Interviewer: The target is an invasion associated locus B family protein from Rhodospirillales: MRLMRERLMMACLLAALTALPAMAQDRTVATFGDWSLRCEAGPPRNCETATTLSNQESRPMAQIVVGRLNPQAPVLVMAHLPLNVQLPAGVRLMLDNAPIVLQYQRCVPQGCFATIEVDDALMRRLRAEPAGARLMFQDATRREITLAVPMRGFAQAQAALAAQR

The starting nanobody is: ELQLVESGGGLVQAGGSLTVSCAASGDTGSILVMGWSRQAPGKERELVAEIGWDGSISYADTVKGRFTISRDNAKNTLYLQMNSLKPEDTAMYYCAARYIGSAGENSTHWGQGTQVTVSG

In silico complex, binder last:
């Protein structure tokens, strides 16, 4: 009786561990250099492009997502940042000498989010795939954080996104 | 845990009006877009209307001018006001929320649906 209970308890623990949901399922359907296209199964099949921003120790720190929130909306650049950020400092995307300011929208347990609408001029600058692109913001202690934005493959990723209907 | 509960469906005569509601609870702060989709018998689910966190609104062509989406942030409740209803609007109406998942991906949570039946 006691030995069966211990074996059943071990089996239940192993089953519980193996039954953990795969909450962070990889939905990447294509990769273009540093940019991925990822889609839900659907219908509707919602797709977006994304790249991971890593710190100098190559640890993932942030993500940039480019796409539309709905079919009639403009394209957004959305930066997904950590929680420990200085909101009044804002978020700057540096593609060349002139900064592009993203607006913080909200912070949730998963992080803080900042966006900008992509007009035709900004899309052309992004599709040029500039080397040395940076995302800049401040942490809660007002220290400047700079993350490299890998741009290789962005133009192909955007073309693939546009081909999704 | 995000939850979406639809209500307000029912039977209405053609030309009539109906409002459906979607109450959101749980982790509602991660929501990027809320909206309504519908599925008629034997058809694929189709997008009807969406409203983004920034207030942007989009409608399917088949409902423009007749349907109005709105959101009450204080109540975490989404509404779809349906006017000038037609028999072809008969469907199960689903609330959906696109939200940011733990890996930074956009994910969709669906409600259970509320039936709208328009009799001619």
């Amino acid at each position: 009786m006691r030995l069966m209970r211990e074996r059943l308890m071990m089996a239940c623990l192993l089953a519980a561990l193996t039954a953990l949901p795969a909450m962070a399922q990889d939905r990447t359907v294509a990769t273009f250099g540093d940019w991925s296209l990822r889609c839900e199964a659907g219908p509707p099949r919602n797709c977006e492009t994304a790249t991971t921003l890593s710190n100098q120790e190559s640890r993932p720190m942030a993500q940039i997502v480019v796409g539309r929130l709905n079919p009639q909306a403009p394209v957004l650049v959305m930066a997904h940042l950590p929680l420990n950020v200085q909101l009044p400092a804002g978020v700057r995307l540096m593609l060349d000498n002139a900064p592009i300011v993203l607006q913080y929208q909200r912070c949730v347990p998963q992080g803080c989010f900042a966006t900008i609408e992509v007009d035709d001029a900004l899309m052309r600058r992004l599709r040029a795939e500039p080397a040395g692109a940076r995302l800049m913001f401040q942490d809660a202690t007002r220290r400047e954080i700079t993350l490299a934005v890998p741009m290789r493959g962005f133009a192909q990723a955007q073309a693939a996104l546009a081909a999704q209907r | 845990e995000l939850q979406l509960v639809e209500s307000g469906g029912g039977l209405v005569q053609a030309g009539g009006s109906l409002t459906v509601s979607c109450a959101a609870s749980g982790d509602t702060g991660s929501i990027l877009v809320m909206g309504w989709s519908r599925q008629a018998p034997g058809k694929e689910r189709e997008l009807v209307a969406e409203i983004g966190w920034d207030g942007s609104i989009s409608y399917a062509d088949t409902v423009k001018g007749r349907f109005t989406i709105s959101r009450d942030n204080a109540k975490n409740t989404l509404y779809l006001q349906m006017n000038s209803l037609k028999p072809e609007d008969t469907a199960m109406y689903y609330c959906a929320a696109r939200y940011i998942g733990s890996a930074g991906e956009n994910s969709t949570h669906w409600g259970q649906g509320t039936q709208v039946t328009v009799s001619g």

Designer: All structures and binding effects here are computed, and would need experiments to confirm them.

Interviewer: The first design is R98H+N106P, numbering each chain sequentially. In the binder's CDR3, R98 hydrogen-bonds to target N46 and the L69 backbone, and N106 to target R27 and E48. Is binding impaired?

Designer: Yes, predicted binding is severely impaired, with no reliable pose. Histidine may lack arginine's reach, and proline restricts the backbone and cannot donate hydrogen bonds. Either could be responsible.

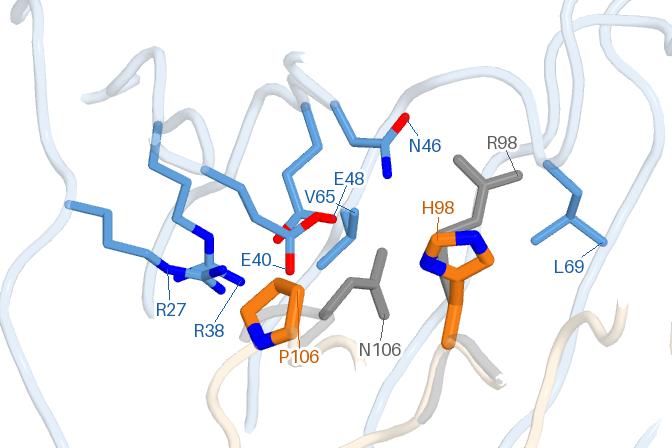
R98H+N106P is overlaid on the earlier pose near target N46 and E48, with old side chains gray, new ones orange and target residues blue. The close-ups each come from a single predicted structure, whose polar contacts are dashed; the discussion ignores those that don't recur across predictions.

Interviewer: G104 in CDR3 grazes target R38, Q63 and H80. Could G104H give a tighter hold?

Designer: No, a much looser hold is predicted, and the binder's placement becomes uncertain. The loop may need glycine's small size or flexibility.

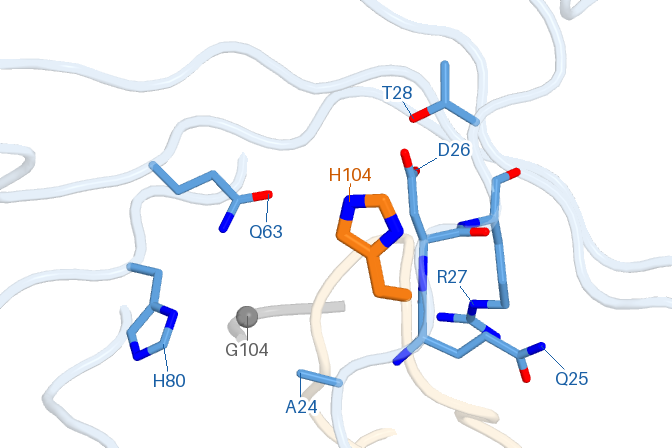
G104H is overlaid on the earlier pose near target Q63 and H80.

Interviewer: Its neighbor E105 rests against target R27. Does E105R give the target a stronger partner?

Designer: Yes, a far stronger one in the prediction, and it becomes the working design. R105 lies against target R38. Arginines can stack, but their like charges repel, so this contact doesn't fully explain the gain.

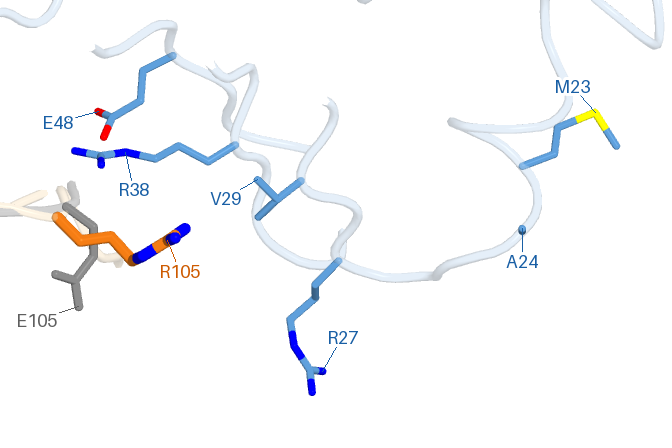
E105R is shown with target R27, R38 and E48.

Interviewer: S30 in CDR1 hydrogen-bonds to target Q110, while W53 in CDR2 lies against target L69, Q105 and R106. Would S30Q+W53L be a stronger or weaker candidate?

Designer: Much weaker, the prediction suggests, with no dependable pose. Losing the broad aromatic ring could matter, but this pair doesn't separate the changes.

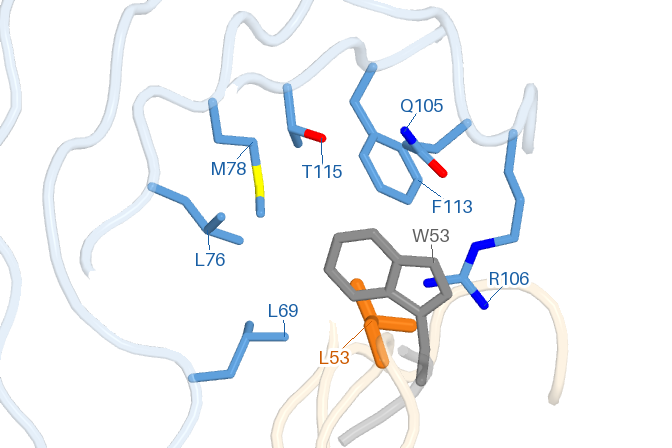
W53L is overlaid on the earlier pose near target L69, Q105 and R106.

Interviewer: D54 in CDR2 only brushes target L69. Is D54F a gain, a loss or neutral?

Designer: A large predicted loss, leaving the binding geometry unclear. A bulky hydrophobic ring may disturb a turn that suits aspartate.

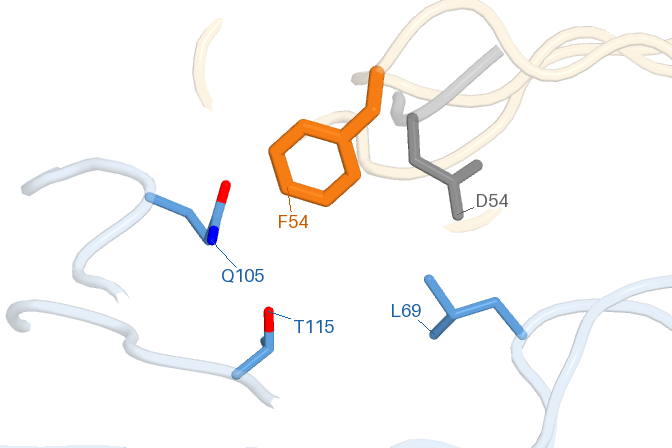
D54F is shown with target L69, Q105 and T115.

Interviewer: Return to binder W53, against target L69, Q105 and R106. Does W53L alone impair binding?

Designer: Yes, heavily, as modelled. Leucine only skims target R106. Binder S56 and N70 of the target lose a hydrogen bond, binder S58 leaves that same asparagine, and binder R45 loses its bond to target P43. Tryptophan probably helps seat the wider interface.

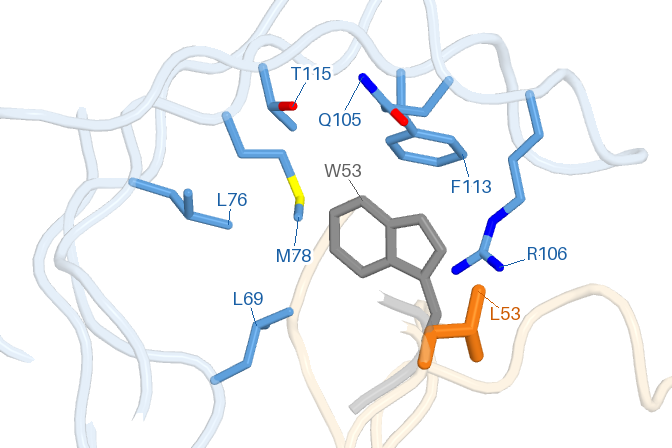
W53L is shown with target L69, Q105 and R106.

Interviewer: In CDR1, S30 bonds to target Q110, and the I31 backbone to target R106. Could S30P+I31L tighten the hold?

Designer: No, the computed hold is far looser, and no clear pose emerges. Proline removes the hydroxyl and leucine alters the branching, so either might unsettle the loop.

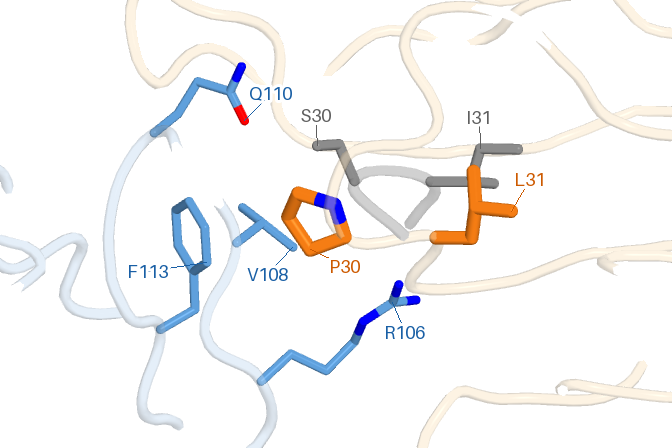
S30P+I31L is shown with target R106, Q110 and F113.

Interviewer: G29 in CDR1 lightly contacts target R106 and V108. Does G29F make a stronger partner than the working design?

Designer: No, a much weaker one is expected. Its contacts can't be assigned reliably, but there may be little room for a ring.

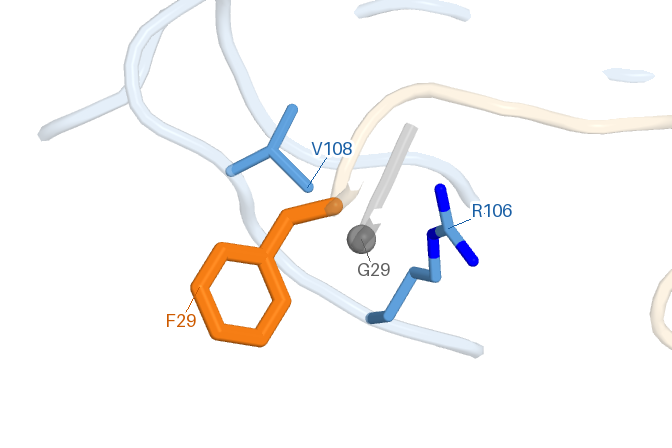
G29F is shown with target R106 and V108.

Interviewer: Would G29W, at that same lightly touching glycine, be a stronger or weaker candidate?

Designer: Far weaker by prediction, again without a settled pose. Both aromatics faring poorly suggests crowding, or a backbone shape that needs glycine.

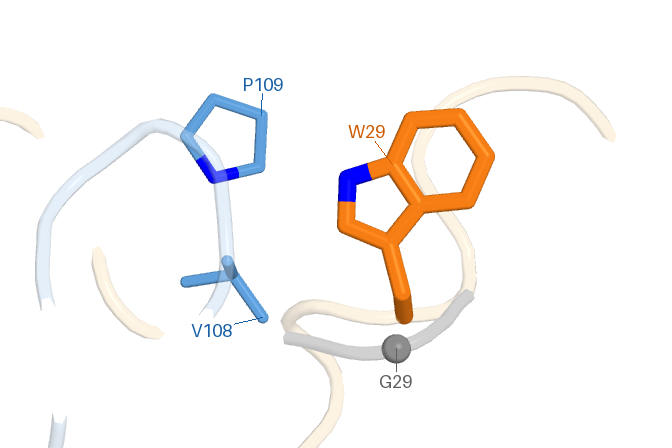
G29W is shown with target V108 and P109.

Interviewer: W53V replaces the binder's ring against target L69, Q105 and R106. Gain, loss or neutral?

Designer: A predicted loss. Of those contacts, valine keeps only R106. Like leucine, it seems too small to span the patch, though its penalty is milder.

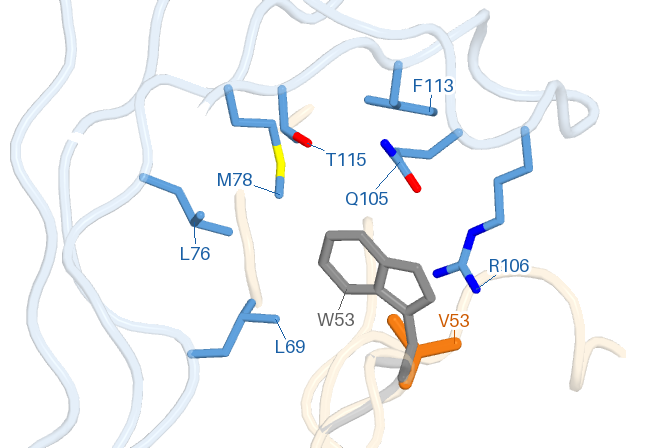
W53V is shown with target L69, Q105 and R106.

Interviewer: G52 in CDR2 grazes target N70, and binder R98 bonds to target N46 and L69. Is binding impaired by G52S+R98L?

Designer: Yes, sharply in the prediction, with no trustworthy placement. Leucine cannot make arginine's side-chain hydrogen bonds, a plausible cause, although the serine may contribute.

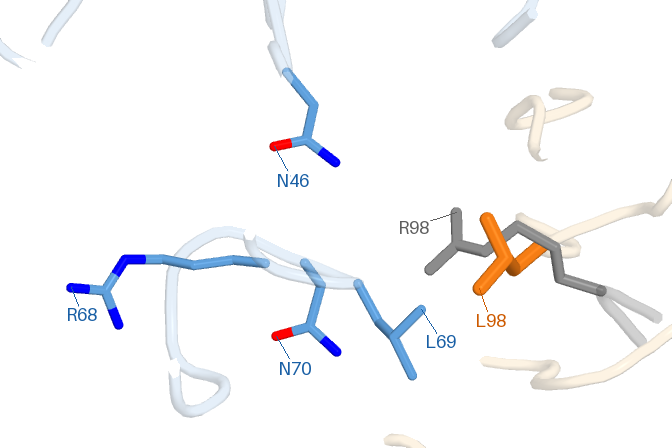
R98L is shown with target N46, L69 and N70.

Interviewer: D27 in CDR1 hydrogen-bonds to target Q110. Could D27Y give a tighter hold?

Designer: No, the modelled hold is much looser. Tyrosine rests on target P109 instead, while binder S30 and R45 lose their bonds to target Q110 and P43, respectively. The ring apparently cannot make up for those polar contacts.

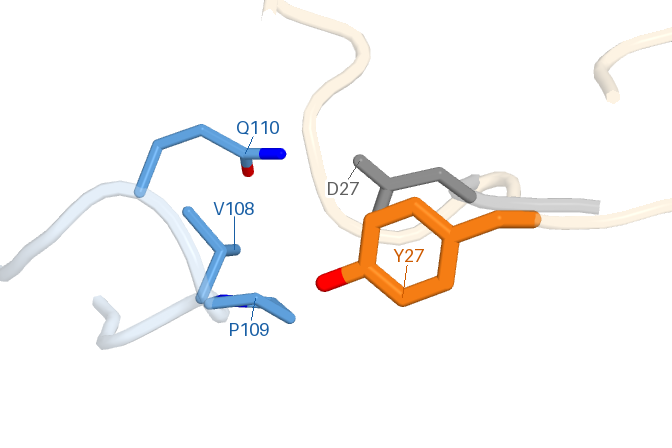
D27Y is shown with target P109 and Q110.

Interviewer: Binder I31 bonds through its backbone to target R106, and binder R105 lies against target R38. Does I31Q+R105Y make a stronger partner?

Designer: No, a far weaker one is predicted, with its pose unresolved. Glutamine may disrupt CDR1 packing, or tyrosine may fit poorly where arginine helps.

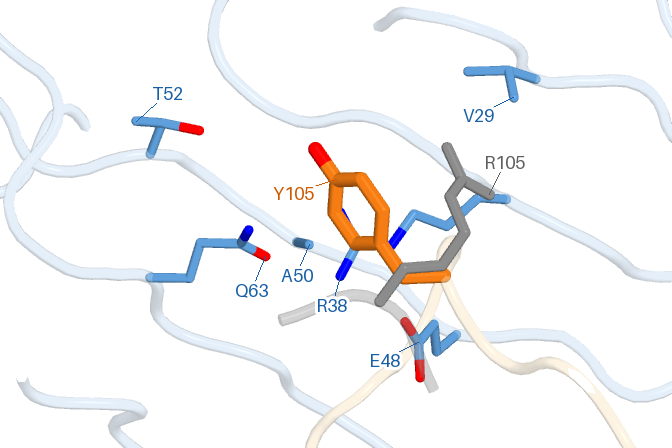
R105Y is overlaid on the earlier pose near target R38 and E48.

Interviewer: L32 in CDR1 brushes target R106. S56 in CDR2 touches target A73 and bonds to target N70 through backbone and side chain. Would L32V+S56T be stronger or weaker?

Designer: Weaker, as computed. Valine still brushes R106, and threonine keeps serine's contacts except the side-chain bond. Binder S58 gains a bond to target Q72, but binder R45 loses its bond to target P43. The lost bonds may outweigh the new one, though neither change is isolated.

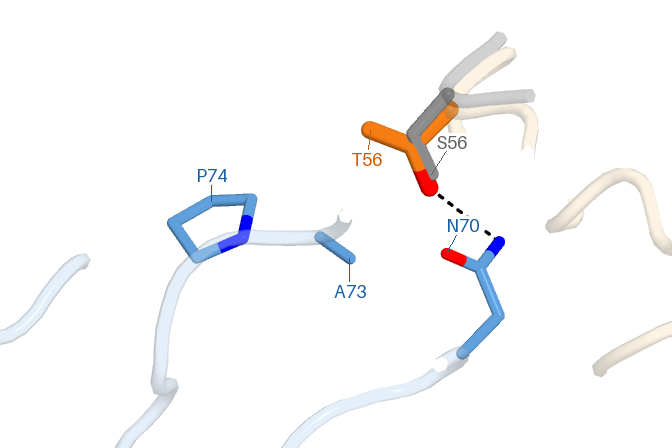
S56T is shown with target N70, A73 and P74.

Interviewer: S58 in CDR2 contacts target N70 and Q72, while S107 in CDR3 hardly reaches target E40. Label S58N+S107V as gain, loss or neutral.

Designer: A predicted gain, so both join the working design. N58 adds contact with target P71, V107 nestles against target M23 and Q25, and binder N106 meets target D26. The extra packing may outweigh losing binder R98's bond to target N46 and binder W110's contact with target P44. Neither change earns the credit alone.

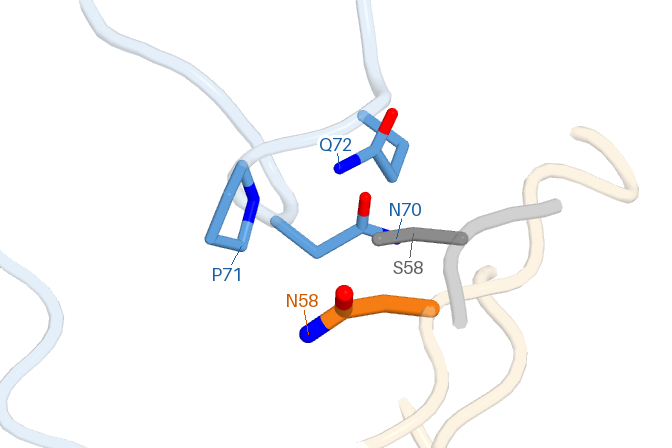
S58N is shown with target N70, P71 and Q72.

Interviewer: Binder G52 makes only glancing contact with target N70. Is binding impaired by G52T?

Designer: No, predicted binding is preserved, and the working design keeps glycine. Threonine sits against target L69 and N70, and binder L32 reaches L69 too. However, binder D54 leaves L69 and binder S56 loses a bond to N70, so the effects seem to cancel.

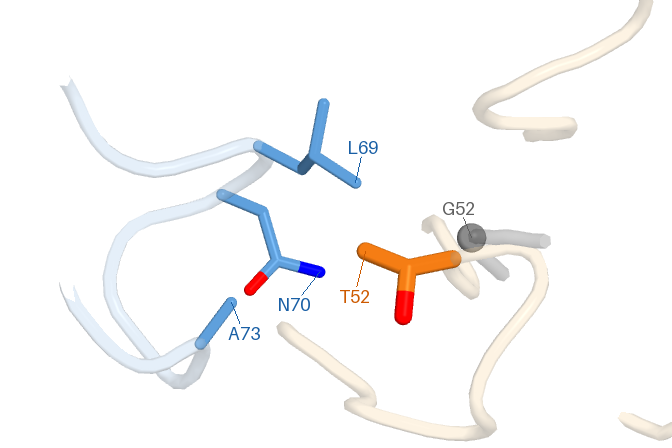
G52T is shown with target L69, N70 and A73.

Interviewer: In CDR3, Y99 grazes target M23, and A103 has no consistent contact. Could Y99R+A103L tighten the hold?

Designer: Yes, a tighter hold is predicted, and both are carried forward. R99 only brushes target Q110, L103 only brushes target Q63, and binder S30 loses its bond to Q110. These contacts don't explain the improvement.

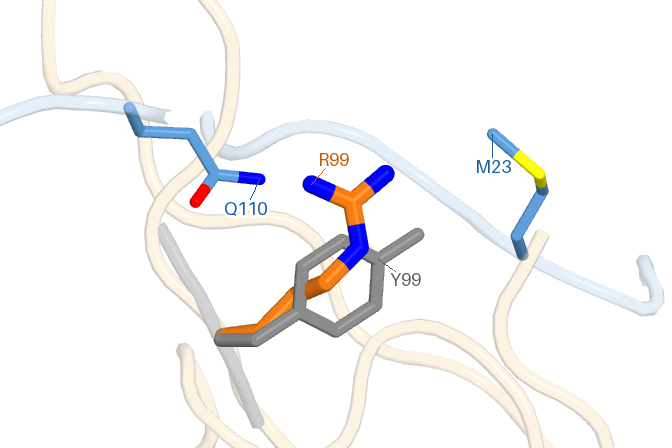
Y99R is shown with target M23 and Q110.

Interviewer: Binder I31 still bonds through its backbone to target R106. Does I31D give the target a stronger partner?

Designer: No, a much weaker one by prediction, with no convincing pose. Every design replacing I31 fares badly, even with leucine, so its particular shape may support CDR1, though only aspartate is tested alone.

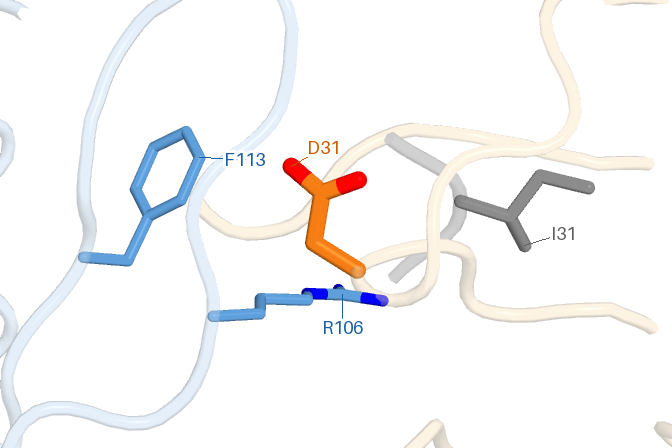
I31D is overlaid on the earlier pose near target R106 and F113.

Interviewer: Which design ranks best overall?

Designer: The one carrying S58N+Y99R+A103L+E105R+S107V, predicted to bind far better than the start, with a confidently modelled interface: ELQLVESGGGLVQAGGSLTVSCAASGDTGSILVMGWSRQAPGKERELVAEIGWDGSINYADTVKGRFTISRDNAKNTLYLQMNSLKPEDTAMYYCAARRIGSLGRNVTHWGQGTQVTVSG

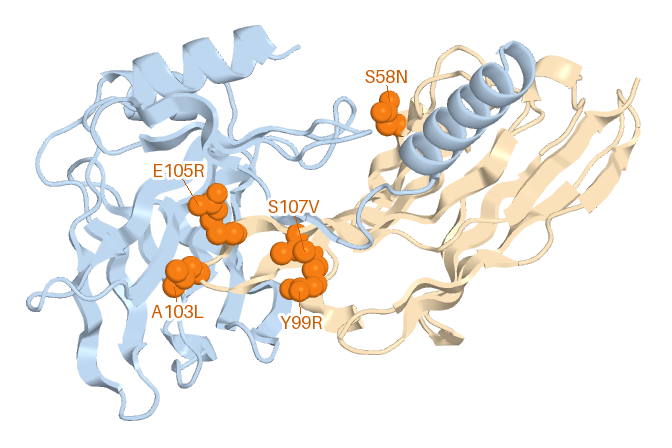
The final complex shows the target in pale blue and the binder in pale orange, with side chains that differ from the start as orange spheres.

Interviewer: What does this target want from a binder?

Designer: In CDR2, the predictions favor a broad aromatic at 53, covering target L69, Q105 and R106, with compact polar residues, S56 and N58, along the target's N70 to A73 loop. In CDR1, they favor D27 bonding to target Q110, and G29 and I31 presenting their backbones to target R106.

In CDR3, arginine at 105 has the clearest support, and in the final model it forms a salt bridge with target D26. Binder R98 likewise pairs with target E40, and polar N106 bonds to target E48, while hydrophobic I100 and V107 cover target F113 and M23, respectively. The benefits of binder N58 with V107, and R99 with L103, are seen only in pairs.

The predictions argue against shrinking binder W53, putting aspartate at 31, or introducing rings at 27, 29, 54 or 104. A small residue with little target contact doesn't necessarily mark room for a larger one.